Mutating a nanobody against a Streptomyces LysR regulator

The starting design is a nanobody modelled against a LysR family transcriptional regulator from Streptomyces, with all three CDR loops resting on a patch of helices, strands and connecting loops. The structures and binding effects described here may be plausible, but all are computed and none is measured.

Target sequence: MLDVRRLNMLRTVAARGSITAAAHSLDLTAGAVSQQLAALRNDVGVDLLRPDGRTVTLTEAGRVLVEHADRILAAVREAESAVAAVKGSVGTATTLAALPSTVSRIVAPALTALGAQHPLLTVTCLVTDRAQLRELALGTVDVVLGQRYQHLPEATPQGVEISPLVD

Starting nanobody: QVQLQESGGGLVQPGGSLRLSCAASGRTFSLNARSWFRQAPGKEREFVAVADLNLGLAFYADSVQGRFTVSRDDAKNTVYLQMNSLKPEDTAVYYCAIGDFDDDNEDDYYWGQGTQVTVSS

A model of the two together, with the target as the first chain:
């Protein structure tokens, strides 16, 4: 069966015009690339490359295989994207931390609207007025509804994204 | 370190044959090619042949095409240059080198010490 990784190596050699340039592009050694292309040649049973001066070029079989490799790699990327889209639509349990002052006016109406539109989503609200960014960084909560005090110099923790909602 | 030792040079009459050897030691596993170069007195070093050990591909300079052949013995980590139908113009010091098959920067290669080939009546 054709190996998708080896097909990508053949395509890269064709695009770059040399084994050394392809190896650099793939962050591999030229020996590793040539070894995998030799394995691909053995899998298909015909030569895919021939000498051209001090470099290589595709044989007719190699050219045909590269044309198909482009379509195969596109189909692989499409399948990976389709699976990623399914992951994004699967329901999940989410823990929200919010200030007490926001519960009745913001959190409760938002959860009501969210539950109507996404009935499989479970949201647990932790009402607290301290250490909300630390709880997010520790993974204790998934989302924080907080208030940013502009006079306080605070750095955004690594792995946290902040989006403004209201002033 | 990669180390190379050429052998098999000597004196031969025109039309004769000679087989050069290049034994390699050290870490060569990331390098896919073995090359032969030569330098005649008063001339620049010139390319003779290169072979990719994995793909089994070889390329020869026009001046030696059909007369010279690269082969190998993997058990001995040795490559050979079989030189047939030798001409006086083939007289030179022959060097083997290890590098990447299509790397045109010869300064990146590991070089042997060379072996003299003399073709004379």
């Amino acid at each position: 069966m054709l190996d998708v990784r080896r097909l990508n190596m053949l395509r890269t050699v064709a695009a770059r015009g040399s084994i050394t340039a392809a190896a650099h592009s793939l962050d591999l050694t030229a020996g590793a690339v040539s070894q995998q292309l030799a394995a691909l040649r053995n899998d298909v049973g015909v030569d895919l490359l021939r000498p051209d001066g001090r470099t290589v070029t595709l044989t007719e079989a190699g050219r045909v295989l590269v044309e198909h490799a482009d379509r195969i790699l596109a189909a692989v990327r499409e399948a990976e994207s389709a699976v990623a889209a399914v992951k994004g639509s699967v329901g999940t349990a989410t823990t929200l931390a919010a200030l007490p002052s926001t519960v009745s006016r913001i959190v409760a109406p938002a959860l009501t609207a969210l539950g109507a539109q996404h009935p499989l989503l479970t949201v647990t609200c932790l009402v607290t007025d301290r250490a909300q960014l630390r709880e997010l960084a520790l993974g204790t909560v998934d989302v924080v509804l907080g208030q940013r005090y502009q006079h306080l110099p605070e750095a955004t923790p690594q792995g946290v994204e902040i989006s403004p909602l209201v002033d | 370190q990669v180390q190379l030792q050429e052998s098999g040079g000597g004196l031969v009459q025109p039309g004769g044959s000679l087989r050069l050897s290049c034994a390699a030691s050290g870490r060569t596993f990331s390098l896919n090619a073995r090359s032969w170069f030569r330098q005649a007195p008063g001339k620049e070093r010139e390319f003779v042949a290169v072979a990719d050990l994995n793909l089994g591909l070889a390329f020869y300079a026009d001046s030696v095409q059909g007369r010279f052949t690269v082969s190998r013995d993997d058990a001995k980590n040795t490559v050979y240059l079989q030189m047939n139908s030798l001409k006086p113009e083939d007289t030179a010091v022959y060097y083997c080198a290890i590098g990447d098959f299509d790397d045109d920067n010869e300064d990146d290669y590991y070089w042997g010490q060379g072996t003299q080939v003399t073709v004379s009546s």

Numbering runs sequentially along each chain. CDR1 meets target T29, A30 and G31. CDR2 stretches from the helix around target S34 to the strand carrying L49 to P51. CDR3 reaches target S18 to T20 and R54 to V56. Each variant is built on the running best, and mutations always refer to the nanobody.

What does D103F do to a CDR3 aspartate that only grazes target T20 and R54? Prediction: it is very harmful, and no reliable binding pose emerges. Such light contacts do not explain the loss, though this acidic loop may accommodate an aromatic ring poorly.

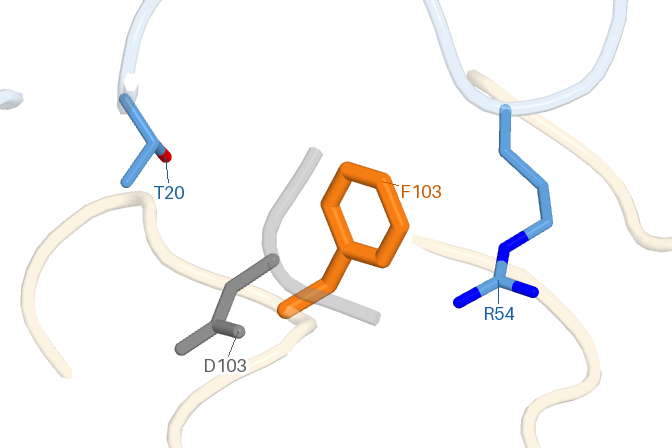
D103F near target T20 and R54, with the old side chain gray, the new one orange and target residues blue. The close-ups each come from a single predicted structure, whose polar contacts are dashed; the description keeps to bonds found in a majority of the models.

How do S30R, N54D, L55I and Y109F fare together? Binder S30 contacts target T29 and G31, binder N54 hydrogen-bonds to target G31 and S34, binder L55 rests against target S34, L37, A38 and L49, and binder Y109 hydrogen-bonds to target R54. Prediction: the effect is strongly negative, and the pose becomes uncertain. Losing the tyrosine hydroxyl may contribute, but no single mutation can be blamed.

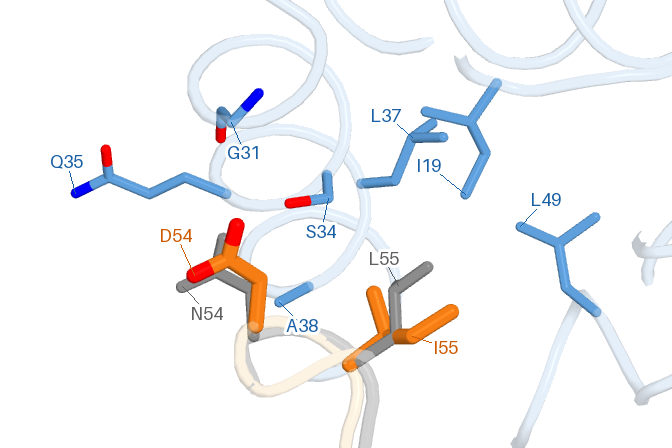
L55I and N54D with target residues including G31, S34, L37 and L49.

What about F29S, which replaces a CDR1 phenylalanine that has no lasting target contact? Prediction: it is helpful, and this variant becomes the running best. The serine merely brushes target G31 and A32. Binder V50 and D103 gain contacts with target R54, and binder L57 with target L49, while binder N54 loses its bond to target G31. The benefit may come indirectly, from the loops settling differently.

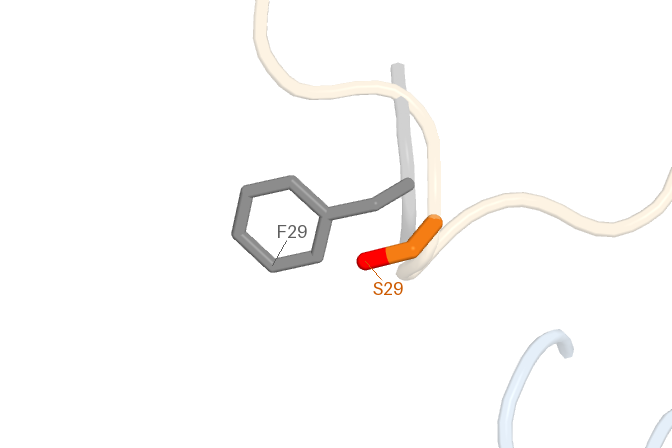
Close-up of F29S in the nanobody.

How does N54S affect a CDR2 asparagine that lies against target S34 and Q35 and hydrogen-bonds to the former? Prediction: the effect is positive, so N54S joins F29S in the running best. Serine keeps the packing without the bond, while binder N32 now bonds to target S34 and binder D102 leans on target T20. The change may let these other residues seat better.

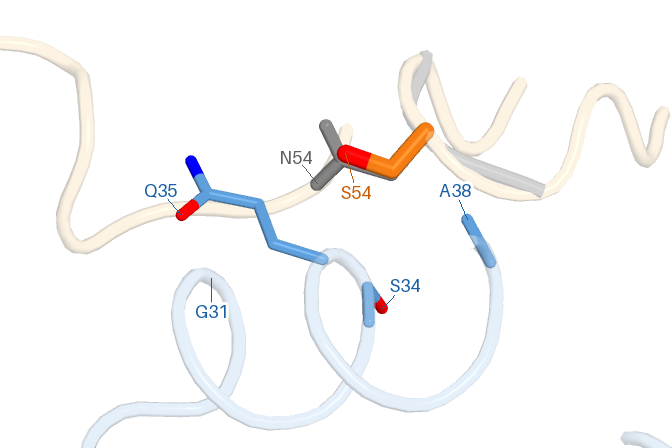
N54S beside target G31, S34, Q35 and A38.

What follows from L57W, where the CDR2 leucine touches target R50, P51 and V56? Prediction: it is harmful here and is set aside. Tryptophan additionally reaches target I19 and L49, but binder F47 loses target R54 and binder F101 loses target T55. In this setting, the extra reach may come at the expense of nearby packing.

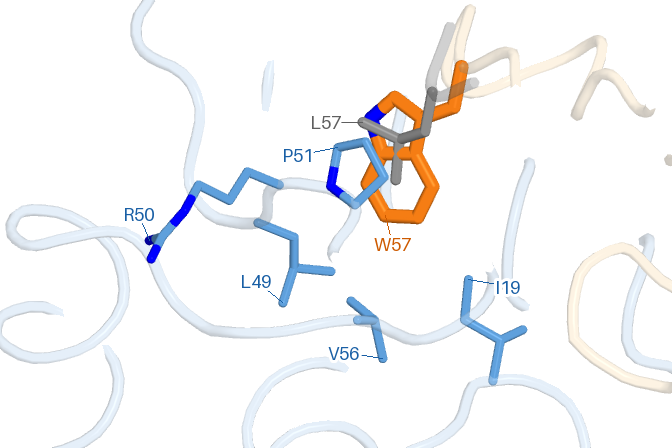
L57W among target I19, L49, R50, P51 and V56.

What if L31I, S35Y, A58G and F101L come together? Binder L31, S35 and A58 skim target G31, R54 and P51 respectively, while binder F101 lies along target R54 to V56. Prediction: the combination is severely damaging, leaving no dependable pose. Crowding by the tyrosine or loss of the phenylalanine ring could be responsible, but their effects cannot be separated.

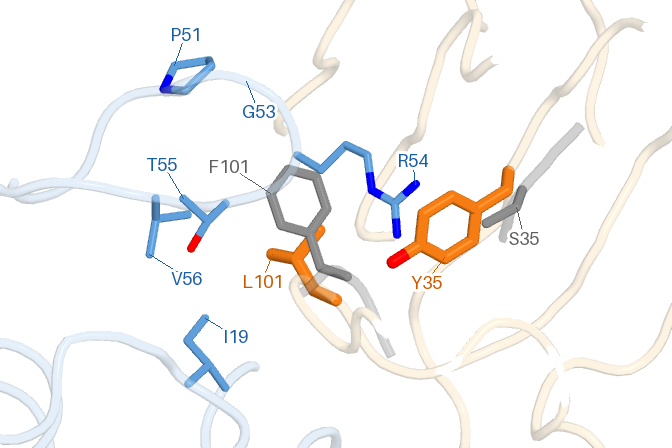
F101L and S35Y with target residues including R54, T55 and V56.

How about S30I, F59V, D100G and Y109H? Binder S30 meets target T29 and G31, binder F59 covers target G53 and R54, binder D100 contacts target A30 and R54, and binder Y109 also bonds to that arginine. Prediction: a large negative effect. The isoleucine preserves serine's contacts, but the valine trades target R54 for P51, the glycine hardly engages and the histidine loses steady contact. Binder L55 and L57 also shed packing. A looser hold on target R54 is a plausible shared cause.

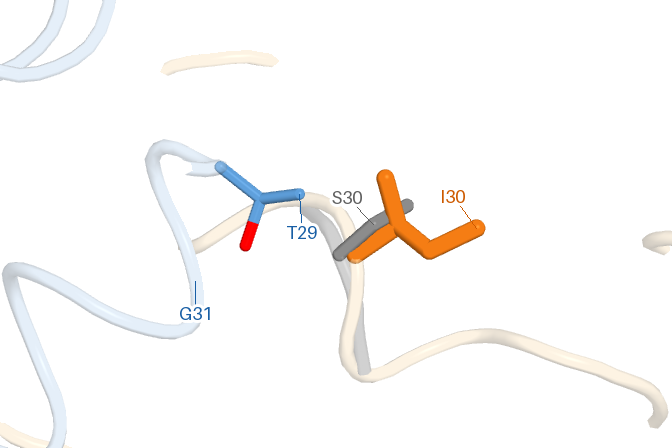
S30I next to target T29 and G31.

Does D108Y matter, given that this CDR3 aspartate makes no consistent contact with the target? Prediction: it is highly damaging, and the nanobody can no longer be placed with confidence. Direct contacts offer no explanation, although the aspartate might help shape its loop.

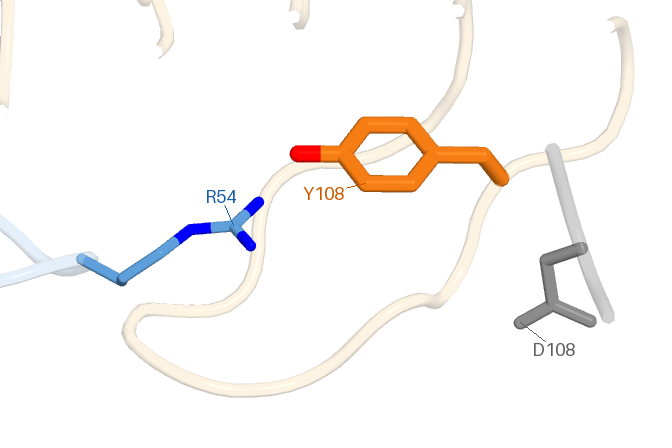
D108Y shown with target R54.

What does F101W do where phenylalanine lines target R54, T55 and V56 and makes a backbone hydrogen bond to the arginine? Prediction: in this design it is very harmful, with no trustworthy pose. The larger ring may be hard to fit into the interface as currently arranged.

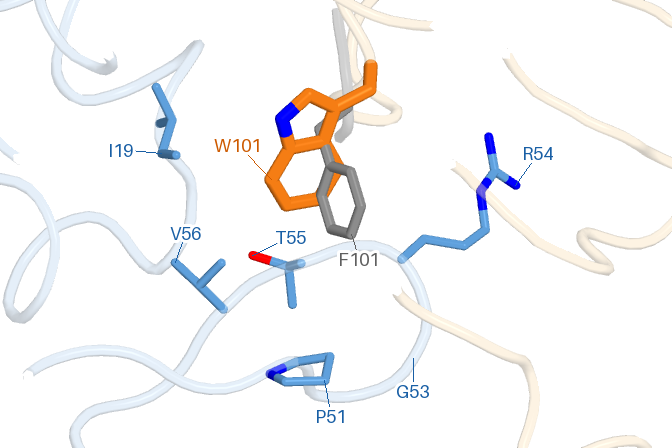
F101W with target residues including P51, R54, T55 and V56.

And D103W, now that the aspartate's backbone hydrogen-bonds to target R54? Prediction: the effect is strongly negative, and the binding pose is unresolved. Tryptophan could in principle make the same backbone bond, so two poor results with aromatics suggest that aspartate's size or charge matters.

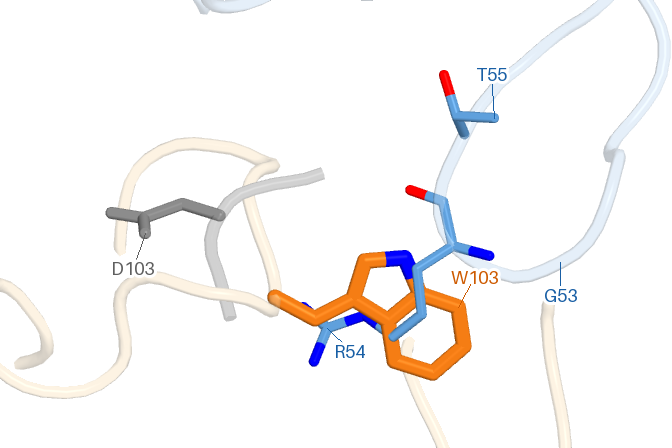
D103W alongside target G53, R54 and T55.

What happens with N32Y, at a CDR1 asparagine that touches target A30 and hydrogen-bonds to target S34? Prediction: it does major harm, and no convincing complex forms. Tyrosine is probably too bulky to reproduce this short polar link to the helix.

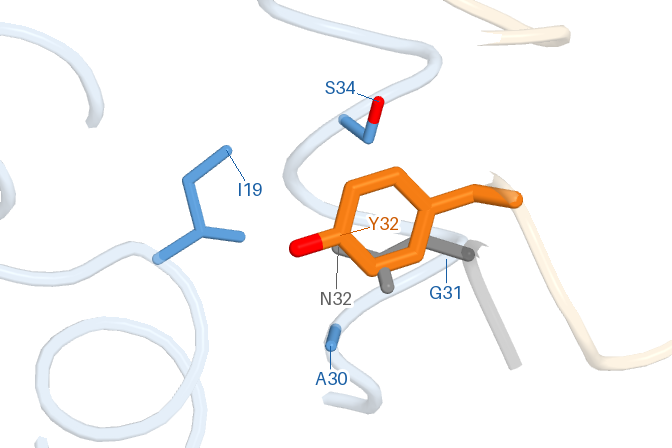
N32Y near target I19, A30, G31 and S34.

How does A58V play out at an alanine just within reach of target P51? Prediction: it is tolerated, with no clear gain, and is not kept. Valine makes the same glancing contact. Binder S54 gains a backbone bond to target R41 while binder D102 loses packing on target T20, changes that may offset each other.

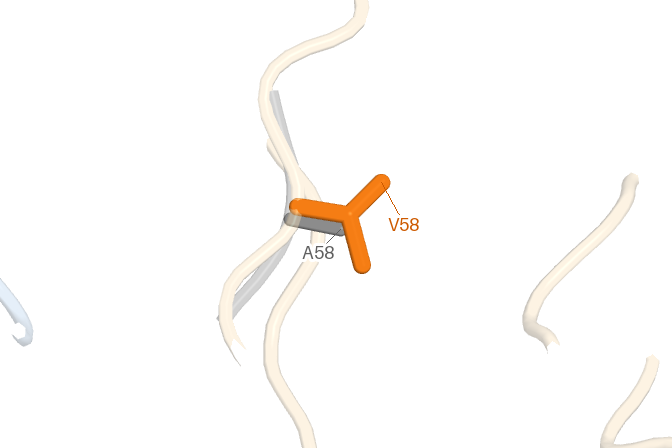
Close-up of A58V in the nanobody.

What does N32H make of the asparagine's contacts with target A30 and S34? Prediction: it is very damaging. Histidine touches target G31 instead, and binder S30 loses both its packing on target T29 and its backbone bond to target G31. Even a modest ring seems to displace CDR1.

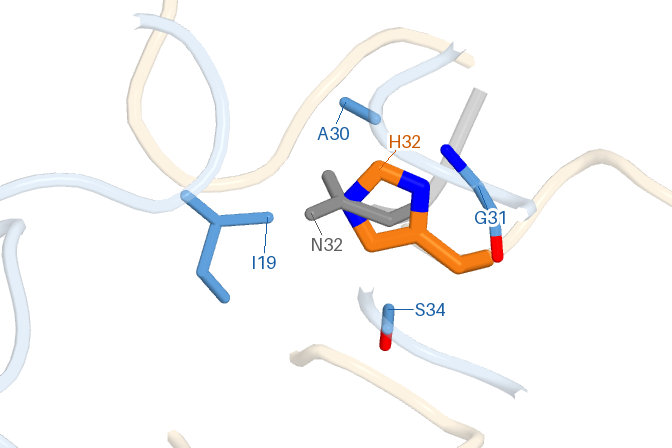
N32H near target I19, A30, G31 and S34.

What comes of combining L31F, D52Q, S54F and L57W? Binder L31 grazes target G31, binder D52 hydrogen-bonds to target S34, binder S54 touches target S34 and Q35, and binder L57 meets target R50, P51 and V56. Prediction: the set is advantageous, and all four mutations enter the running best. Binder F31 and Q52 keep their predecessors' contacts, binder F54 adds target G31, and binder W57 adds target L49. Binder F47, L55 and F101 lose packing on target R54, S34 and T55 respectively. Broader aromatic coverage may outweigh those losses. No mutation earns the credit individually, and since L57W alone is predicted to be harmful, its effect may depend on its companions.

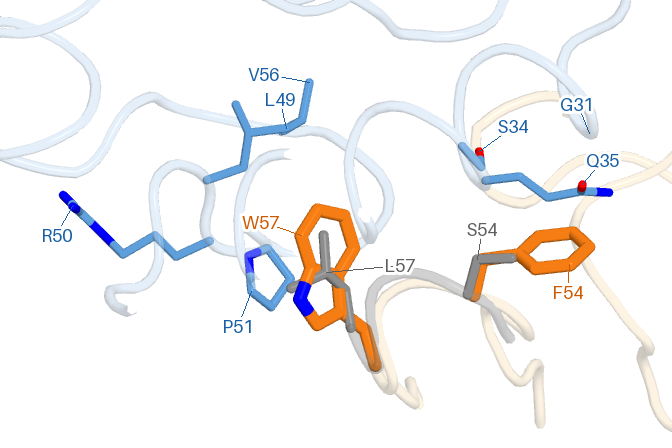
L57W and S54F with target G31, S34, Q35, L49, R50, P51 and V56.

How does F101W behave in this new background, where phenylalanine contacts only target R54? Prediction: it is harmless but offers no advantage, so phenylalanine stays. Tryptophan retains the existing contacts and adds a hydrogen bond to the arginine's backbone. The preceding mutations may have made room for a ring that fitted badly before.

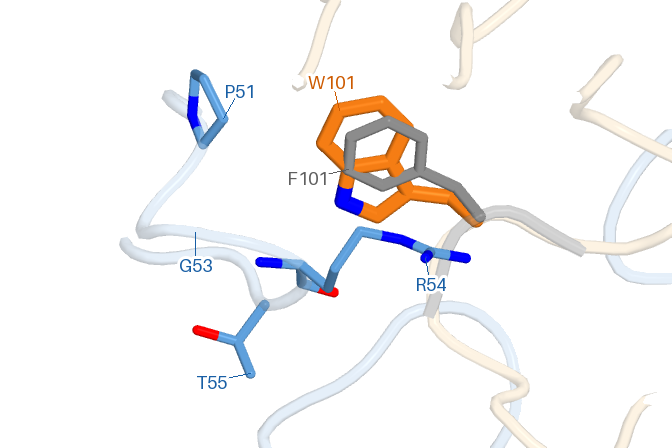
F101W beside target P51, G53, R54 and T55.

What is the effect of W57Q, when the tryptophan spans target L49, R50, P51 and V56? Prediction: strongly negative. Glutamine finds no stable contact. Binder F54 shifts from target G31 toward target I19 and V56, binder L55 picks up target L49, and binder V50 and Q52 let go of target R54 and S34. A hydrophobic side chain here likely anchors CDR2 on the strands.

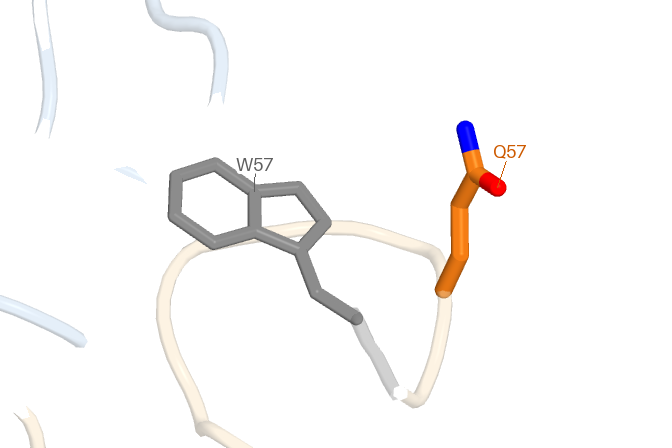
Close-up of W57Q in the nanobody.

Does R34M change anything, at a CDR1 arginine without a persistent target contact? Prediction: the effect is neutral, and the running best is unchanged. Methionine does not engage the target either, which probably explains why losing the charge matters little.

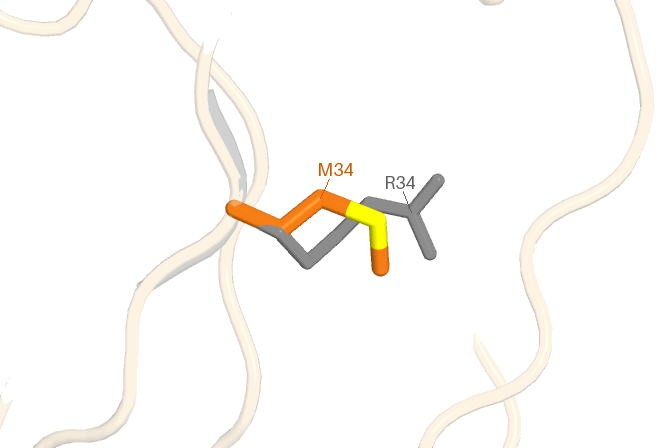
Close-up of R34M in the nanobody.

Where does N32W lead, with the asparagine still against target A30 and bonded to target S34? Prediction: it is severely harmful, and no pose is well supported. As with tyrosine and histidine, the ring probably cannot fit where the small amide does.

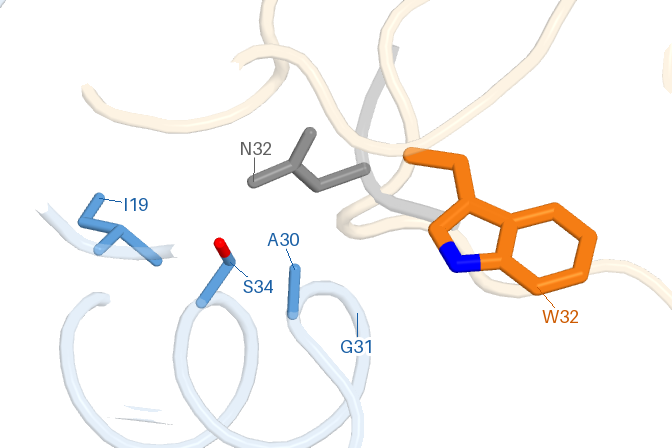
N32W near target I19, A30, G31 and S34.

The overall best design carries F29S, L31F, D52Q, N54F and L57W, with position 54 having passed through serine. Its interface is modelled with confidence, and it is predicted to be a far better binder than the start.

Final nanobody: QVQLQESGGGLVQPGGSLRLSCAASGRTSSFNARSWFRQAPGKEREFVAVAQLFLGWAFYADSVQGRFTVSRDDAKNTVYLQMNSLKPEDTAVYYCAIGDFDDDNEDDYYWGQGTQVTVSS

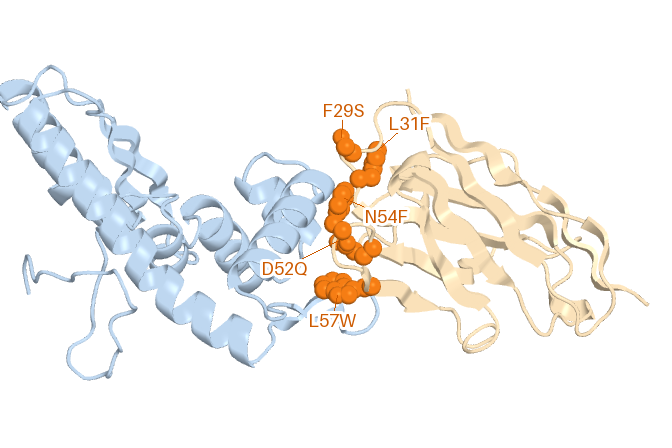
The final complex, with the target pale blue, the nanobody pale orange and side chains that differ from the start as orange spheres.

For this target, the predictions favor a hydrophobic CDR2 supported by well-placed polar contacts. Binder F54 and L55 cover the target helix from G31 to A38, while binder W57 covers the strands at target L49 to P51 and V56. The aromatics at 54 and 57 are favored as part of a set with binder F31 and Q52. On the same helix, binder S30 supplies a backbone bond, and the amides of binder N32 and Q52 bond to target S34. Binder V50, F59 and F101 offer nonpolar surfaces to target R54, and the aspartate at binder 102 hydrogen-bonds to target S18 through T20.

The predictions argue against rings at binder position 32, glutamine at 57, and aromatics in place of binder D103 or D108. They favor serine over phenylalanine at 29 and accept tryptophan at 101 only in the later background, so even residues with little target contact deserve attention, and each mutation needs judging in the design that carries it.